Scientist: The target is a bacterial DUF3037 domain-containing protein, and the site is a patch of helices and neighbouring loops. The design is a three-helix minibinder of 68 residues.

Target sequence: MHADKLYEYAVIRLVPKPEREEFFNIGVVMFSKKEKFIRVETKICPKKFALFCPELELKEIERSLDYFKKIANGDNFASPLSHLEIPERFRWLTAVRSAIIQTSRPHPGKSADLNKTFERLFAEAVL

Starting binder: NDEEEKENIKNYVAAIKQMDISDLIYLIKQYIKYIEKIKDDPEFEQLYKKLSKQLVHVIKELIKKLNQ

Predicted starting complex, target first:
């Protein structure tokens, strides 16, 4: 039997008004240094967004998320941050911020199949 | 292509508006570092032009936030 793969993940949060300390989960970012793996997915429920974020525009939030996803994926034309190594891209994406798009603290884990674990974490946190 | 690039700019502009001052400063530093690495390489001339244009937008956004 081989070999659990070490990973870290964080939950991506939409924080409409940080001063109210309210948020809801909209995605997951996961990385594994040894496996040279990083994966990010997001999903925003339009009804939940309309209820919690009446002062925000969903299209602008989706555009911001697309930029962050391209950094995670290493898209060379999207940002100079895309040229950082995978661990540095993950650390920047999960840094503590006072912003509308934030993450949880990273959580370590072990997995035999990183993509299956990602899908389970995404379903549990976001769906 | 031109359509993909136009969408990238829209995404980029939306993202930097969401960033705080410390993120903008860090991003500017990364732009400067990477631009310096590629500025004299003809293979990267297109990327150099795109990153330089983006850097101007980040600086403008930083100035805007500092004046608020």
């Amino acid at each position: 039997m081989h070999a659990d793969k070490l990973y870290e993940y964080a939950v991506i949060r939409l924080v409409p008004k940080p001063e109210r300390e309210e948020f809801f989960n909209i995605g997951v970012v996961m990385f594994s240094k040894k496996e040279k793996f990083i994966r990010v997915e997001t999903k925003i429920c339009p009804k939940k967004f309309a209820l919690f974020c009446p002062e925000l525009e969903l299209k602008e939030i989706e555009r911001s998320l697309d930029y962050f996803k391209k950094i995670a994926n290493g898209d060379n034309f999207a940002s100079p941050l895309s040229h950082l190594e995978i661990p540095e891209r993950f650390r920047w994406l999960t840094a503590v911020r006072s912003a509308i798009i934030q993450t949880s603290r990273p959580h370590p884990g072990k997995s035999a199949d990183l993509n299956k674990t990602f899908e389970r974490l995404f379903a549990e946190a976001v769906l | 292509n031109d359509e993909e690039e136009k969408e990238n700019i829209k995404n980029y502009v939306a993202a930097i508006k969401q960033m705080d001052i410390s993120d903008l400063i860090y991003l500017i530093k990364q732009y400067i570092k990477y631009i310096e690495k590629i500025k004299d390489d003809p293979e990267f001339e297109q990327l150099y032009k795109k990153l330089s244009k983006q850097l101007v937008h980040v600086i403008k956004e930083l100035i805007k936030k500092l004046n608020q």

Colleague: All the structures and binding effects we discuss are computed, not measured. Each round compares one swap with the reference, the best design so far, and only a swap that improves on it carries forward.

Scientist: Round one changes the binder's tyrosine 31 to phenylalanine. It sits in helix 2, against the target's Pro80. What happens?

Colleague: Predicted affinity is far lower, and the variant has no reliable placement on the target. Only a hydroxyl is removed, so that group probably matters, though the contact with Pro80 doesn't explain why.

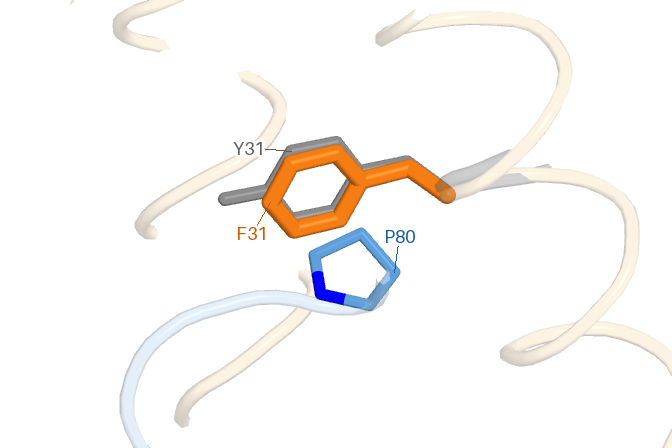
Tyrosine 31 to phenylalanine is overlaid on the reference pose near target Pro80, with the old side chain gray, the new one orange and the target's residues blue. Throughout, dashed lines are the polar contacts of just the one model drawn; the description keeps to bonds found in a majority of the models.

Scientist: What about alanine 15 to glutamate, in helix 1? The alanine lies against the target's Ser64 and Tyr67, and its backbone hydrogen-bonds to Ser64.

Colleague: That is predicted to impair binding severely, leaving the binder's position uncertain. A spot that suits a methyl group likely has no room for a longer, charged side chain.

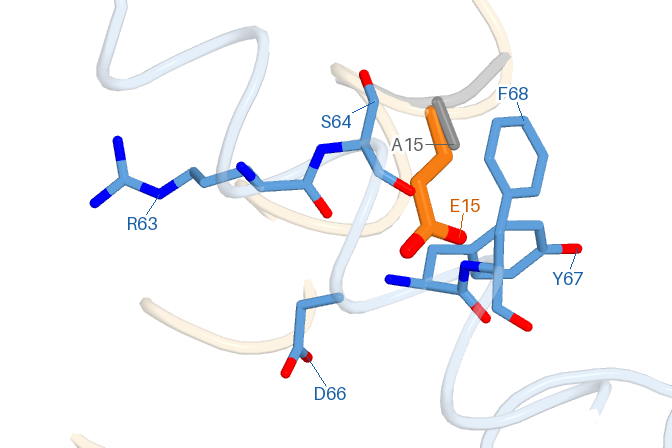
Alanine 15 to glutamate is overlaid on the reference pose beside target Ser64 and Tyr67.

Scientist: In helix 2, the binder's Tyr26 rests on the target's Leu81 and Trp92. How does tyrosine 26 to glutamate fare?

Colleague: The variant is a poorer predicted binder, with no dependable bound arrangement. A carboxylate is presumably a bad substitute for a ring against two hydrophobic side chains.

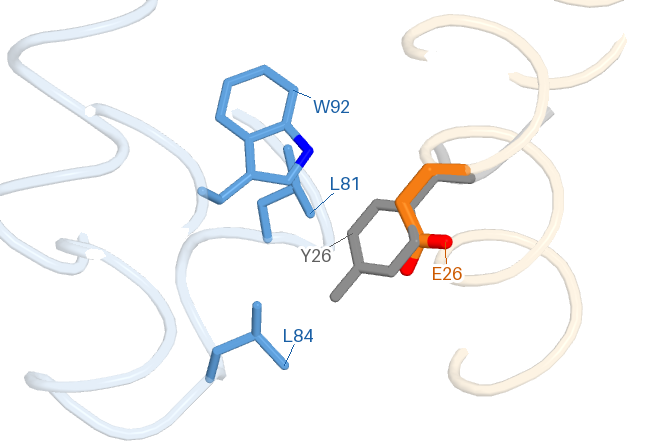
Tyrosine 26 to glutamate is shown with target Leu81, Leu84 and Trp92.

Scientist: Next is glutamine 18 to phenylalanine, in helix 1. The glutamine only grazes the target's Ser64, Ala99 and Ile100.

Colleague: The modelled interaction gets much stronger, and this becomes the reference. The ring settles against the target's Glu60, Ile61 and Ile100, probably covering hydrophobic surface that glutamine leaves unused. Nearby, the binder's Lys17 gains a salt bridge to Glu60, and its Lys10 no longer sits by the like-charged target Arg63, although its Asn8 loses a hydrogen bond to target Lys70.

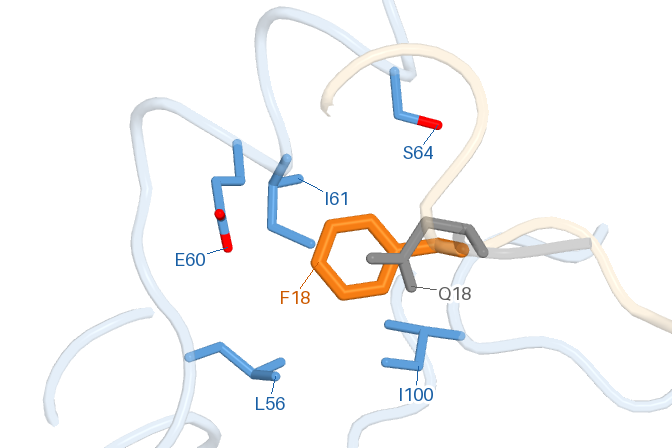
Glutamine 18 to phenylalanine appears among target Glu60, Ile61, Ser64 and Ile100.

Scientist: And lysine 50 to valine, in helix 3? In this reference, the lysine just brushes the target's Phe77.

Colleague: Predicted affinity is higher, so Val50 joins Phe18 in the reference. The valine makes steady contact with Phe77, as does the binder's Gln46. A compact nonpolar group plausibly fits that ring better than a flexible, charged one.

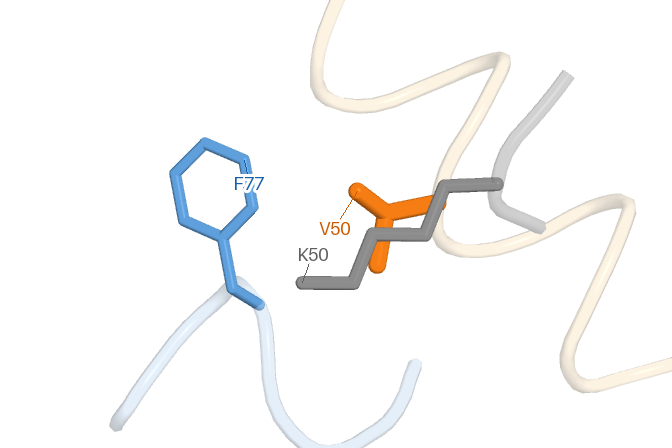
Lysine 50 to valine is shown beside target Phe77.

Scientist: Round six takes phenylalanine 18 to leucine, replacing the ring that meets the target's Glu60, Ile61 and Ile100.

Colleague: Predicted affinity is about level, so Phe18 stays. Leucine shifts to the target's Ile100 and Ile101. This suggests that the position needs hydrophobic bulk, aromatic or not.

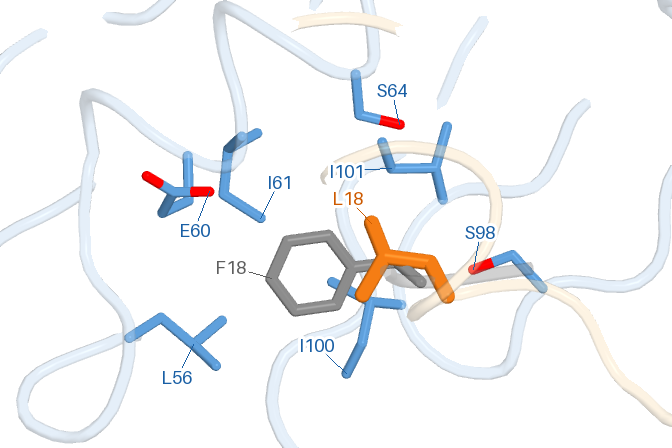
Phenylalanine 18 to leucine appears with target Glu60, Ile61, Ile100 and Ile101.

Scientist: The binder's Met19, in the loop after helix 1, touches the target's Tyr67 and Trp92. What does methionine 19 to tyrosine do?

Colleague: The modelled interaction gets weaker. Tyrosine keeps both partners, but hydrogen bonds disappear between binder Asp20 and the backbone of target Ser98, and between binder Asp23 and target Trp92. The rigid ring may displace neighbours that a pliable methionine leaves undisturbed.

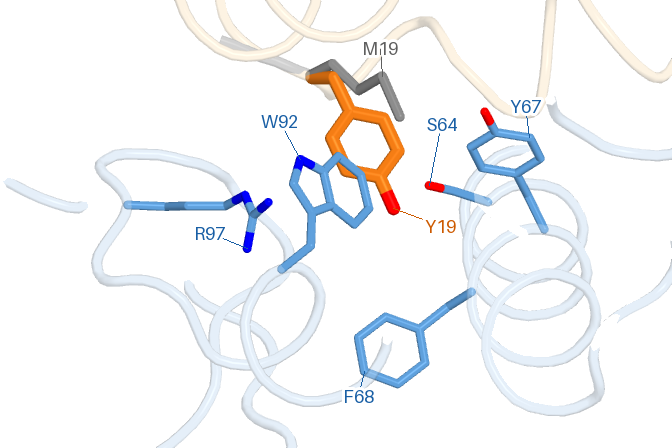
Methionine 19 to tyrosine is drawn with target Tyr67, Phe68 and Trp92.

Scientist: How about histidine 57 to glutamate? This residue in the binder's helix 3 has no lasting contact with the target.

Colleague: Predicted binding is essentially unchanged. Glutamate finds no steady partner either, which is probably why the added charge matters so little.

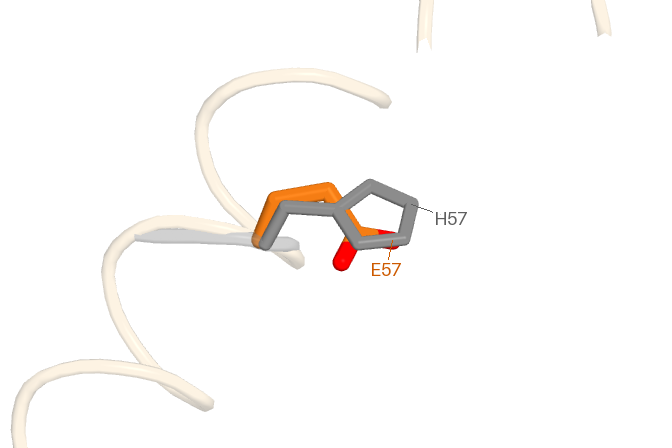
Histidine 57 to glutamate is shown with no target residue near enough to draw.

Scientist: Back in helix 1, the binder's Tyr12 leans on the target's Tyr67. What comes of tyrosine 12 to leucine?

Colleague: It is predicted to improve binding, and Leu12 enters the reference. Leucine still meets Tyr67, while the binder's Asn8 gains hydrogen bonds to target Lys70 and the backbone of target Phe77. Some other contacts go, including the backbone hydrogen bond from binder Ala15 to target Ser64. On balance, the smaller side chain may let this stretch of helix sit better.

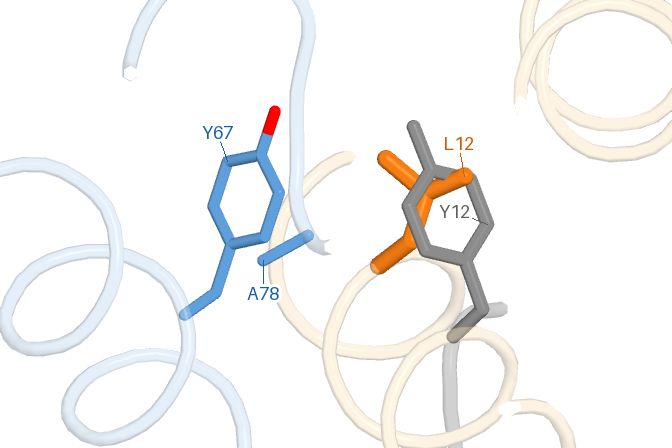
Tyrosine 12 to leucine appears beside target Tyr67 and Ala78.

Scientist: Round ten is aspartate 23 to glutamate, in helix 2. The aspartate forms a salt bridge with the target's Arg97.

Colleague: The modelled interaction holds about steady. Glutamate makes the same bridge, so the flexible arginine seems to accommodate either length of acid.

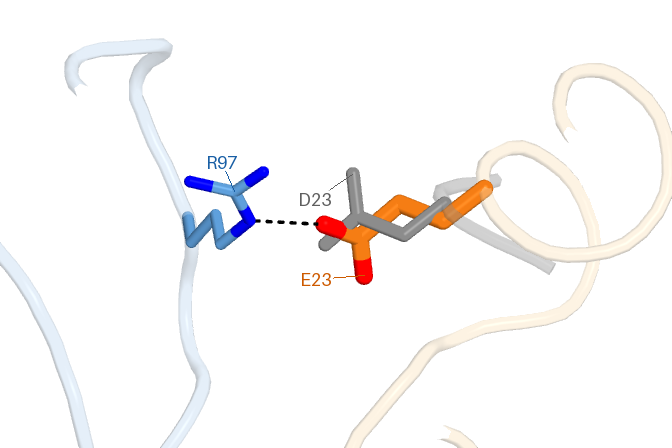
Aspartate 23 to glutamate is shown with target Arg97.

Scientist: Further along that helix, the binder's Gln30 lies on the target's Pro80 and Leu81. What about glutamine 30 to valine?

Colleague: The variant is expected to bind about as well as the reference. Valine touches the same pair, and the binder's Tyr34 and Leu51 also reach Pro80. Apparently glutamine already covers this surface adequately.

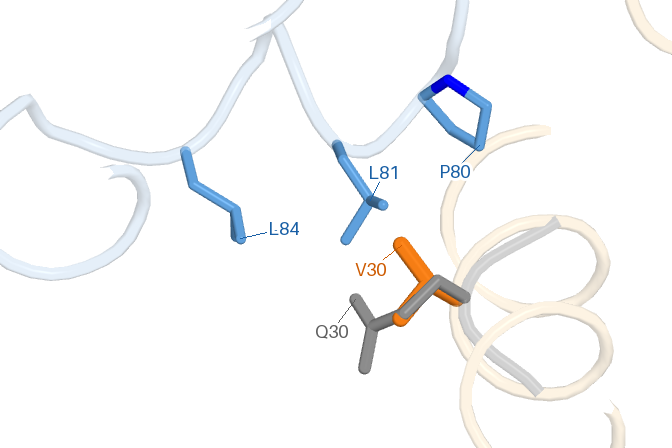
Glutamine 30 to valine is drawn with target Pro80, Leu81 and Leu84.

Scientist: Then comes asparagine 11 to glutamate, in helix 1. The asparagine hydrogen-bonds to the target's Arg63 and touches its Tyr67.

Colleague: There is no clear change in predicted affinity. Glutamate forms a salt bridge with target Lys70, but also lies near the negative target Asp66, and the binder's Glu7 loses its bridge to Arg63. On a surface of mixed charge, these effects may cancel.

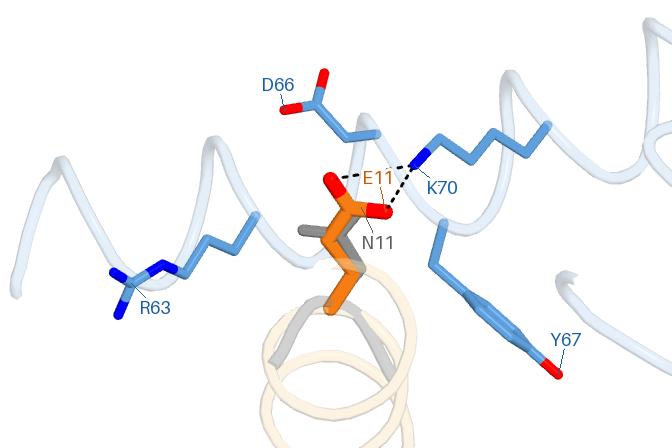
Asparagine 11 to glutamate appears among target Arg63, Asp66, Tyr67 and Lys70.

Scientist: What of tyrosine 34 to leucine, in helix 2? The tyrosine rests against the target's His83 and hydrogen-bonds to it.

Colleague: The two designs are comparable predicted binders. Leucine gives up the hydrogen bond but touches both His83 and target Pro80, and the binder's Tyr26 and Leu27 add contacts nearby. The extra packing may offset the loss.

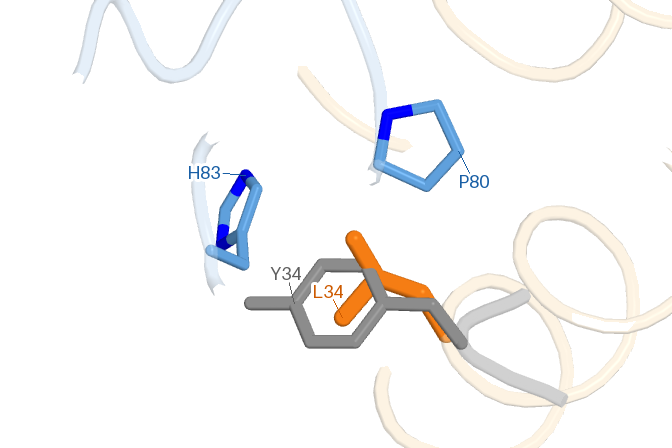
Tyrosine 34 to leucine is shown beside target Pro80 and His83.

Scientist: In helix 3, the binder's Leu47 contacts the target's Phe77. How does leucine 47 to tyrosine turn out?

Colleague: Predicted affinity stays much the same. Tyrosine keeps that contact and hydrogen-bonds to the target's His83 and the backbone of its Asn76. However, the binder's Tyr34 loses its own bond to His83, so the swap may largely trade one interaction for another.

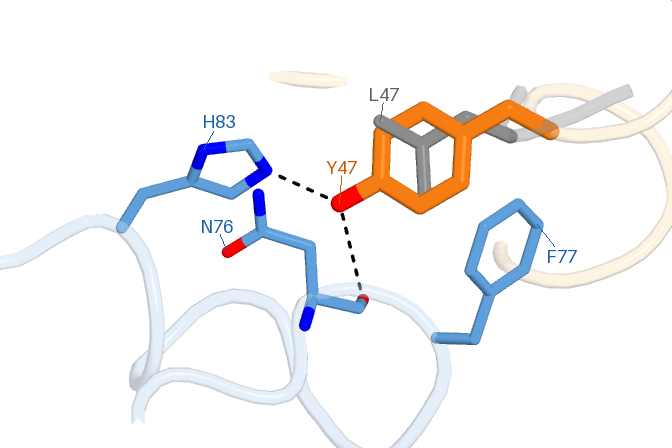
Leucine 47 to tyrosine is drawn with target Asn76, Phe77 and His83.

Scientist: On the same helix, the binder's Gln54 hydrogen-bonds to the backbone of target Phe77. What follows from glutamine 54 to isoleucine?

Colleague: This variant is expected to be a far weaker binder. Isoleucine's side chain cannot make that bond and finds no steady contact. The binder's Asn8 also loses its hold on the target's Phe77 backbone and Ala78, suggesting that the glutamine helps anchor this target loop.

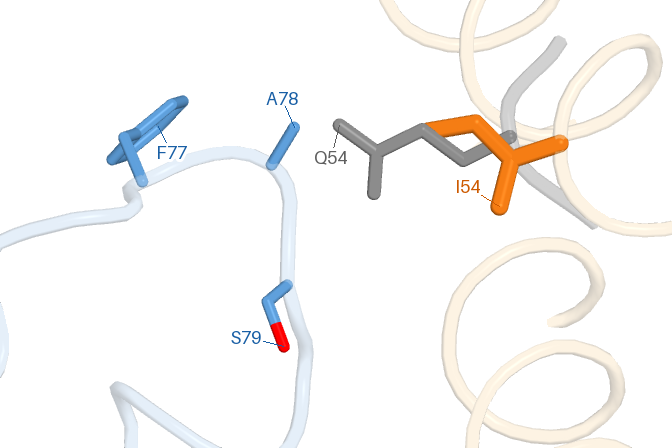
Glutamine 54 to isoleucine appears with target Phe77, Ala78 and Ser79.

Scientist: Round sixteen changes leucine 27 to isoleucine, in helix 2, where the leucine meets the target's Leu81.

Colleague: The swap is roughly neutral for predicted binding. Isoleucine touches target Trp92 instead, and the binder's Met19 reaches target Phe68. This hydrophobic patch seems to accept either shape.

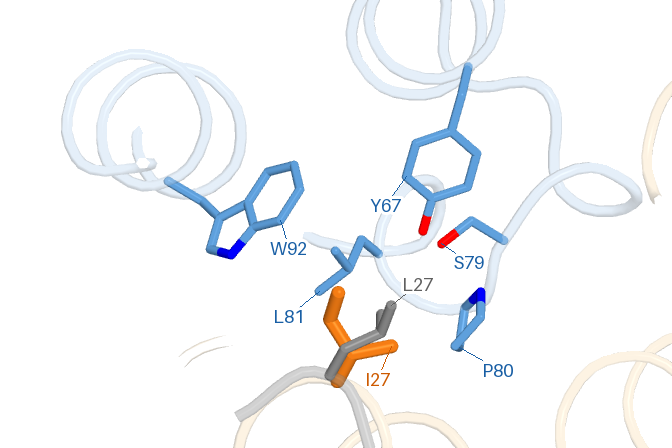
Leucine 27 to isoleucine is shown among target Tyr67, Pro80, Leu81 and Trp92.

Scientist: And asparagine 11 to methionine? The reference still has the asparagine, hydrogen-bonded to target Arg63 and lying against target Tyr67.

Colleague: The modelled interaction is about as strong as before. Methionine lies along the target's Asp66, Tyr67 and Lys70, while the binder's Asn8 loses its hydrogen bonds to Lys70 and the target's Phe77 backbone. As with glutamate here, gains and losses appear to balance.

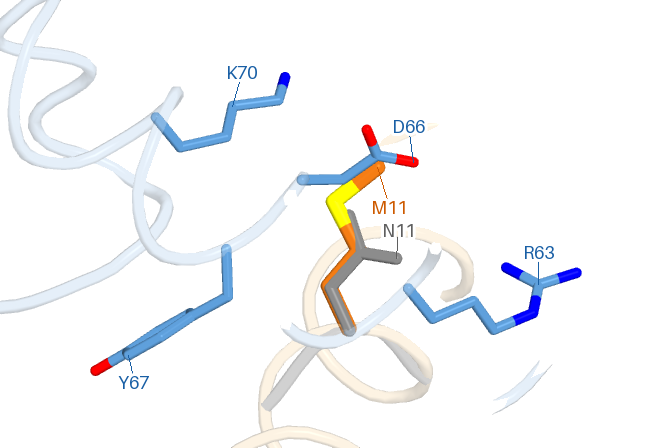
Asparagine 11 to methionine is drawn with target Arg63, Asp66, Tyr67 and Lys70.

Scientist: What about aspartate 20 to glutamate, in the loop after helix 1? The aspartate scarcely reaches the target's Ser98.

Colleague: Predicted affinity hardly moves. The longer side chain hydrogen-bonds to the backbone of the target's Ser98 and Ala99. Such bonds compete with water and restrain a flexible side chain, which may leave little net benefit.

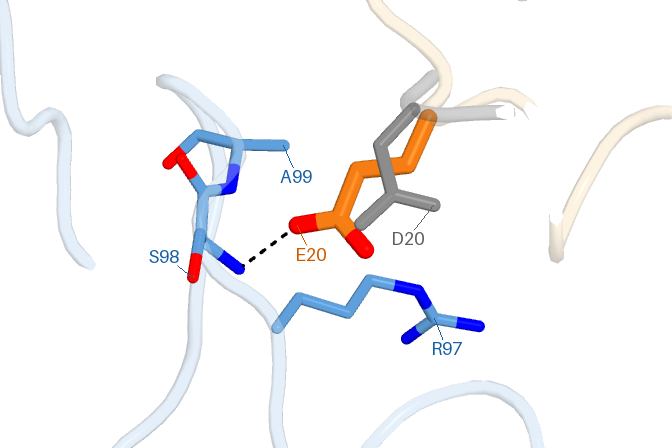
Aspartate 20 to glutamate appears beside target Arg97, Ser98 and Ala99.

Scientist: Which design comes out best overall?

Colleague: The one combining glutamine 18 to phenylalanine, lysine 50 to valine and tyrosine 12 to leucine. Its predicted affinity is far higher than the starting binder's, and its interface is modelled with confidence.

Final binder: NDEEEKENIKNLVAAIKFMDISDLIYLIKQYIKYIEKIKDDPEFEQLYKVLSKQLVHVIKELIKKLNQ

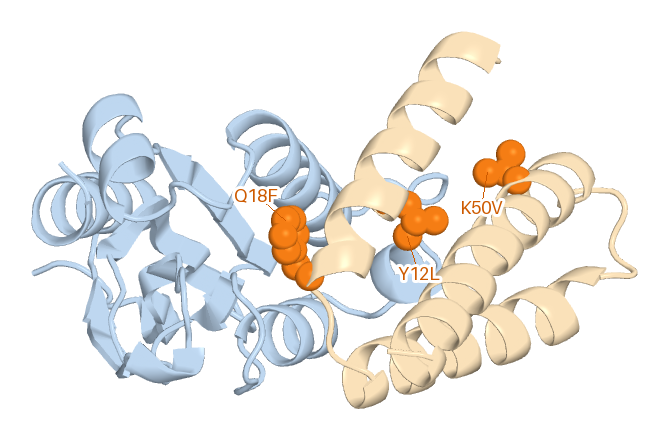
The whole final complex shows the target in pale blue and the binder in pale orange, with side chains that differ from the start as orange spheres.

Scientist: So what does this target want from a binder?

Colleague: The predictions favor nonpolar side chains sized to each patch. Binder position 18 suits phenylalanine or leucine near target Ile100. Position 12 prefers leucine to tyrosine against target Tyr67, and position 50 prefers valine to lysine against target Phe77. They also favor keeping the binder's small Ala15 against the target helix, its flexible Met19 and aromatic Tyr26 on target Trp92, and its Tyr31, hydroxyl included, by target Pro80. Among polar contacts, the hydrogen bond from binder Gln54 to the target's Phe77 backbone looks especially valuable.

Scientist: Where is there freedom, and what should a design avoid?

Colleague: Binder positions 11, 20, 23, 27, 30, 34, 47 and 57 tolerate the swaps tried, though new contacts there bring no clear predicted gain. The predictions argue against glutamate at 15 or 26, tyrosine at 19, phenylalanine at 31 and isoleucine at 54. They favor covering the target's hydrophobic surface while keeping the polar groups that appear to hold the binder in place.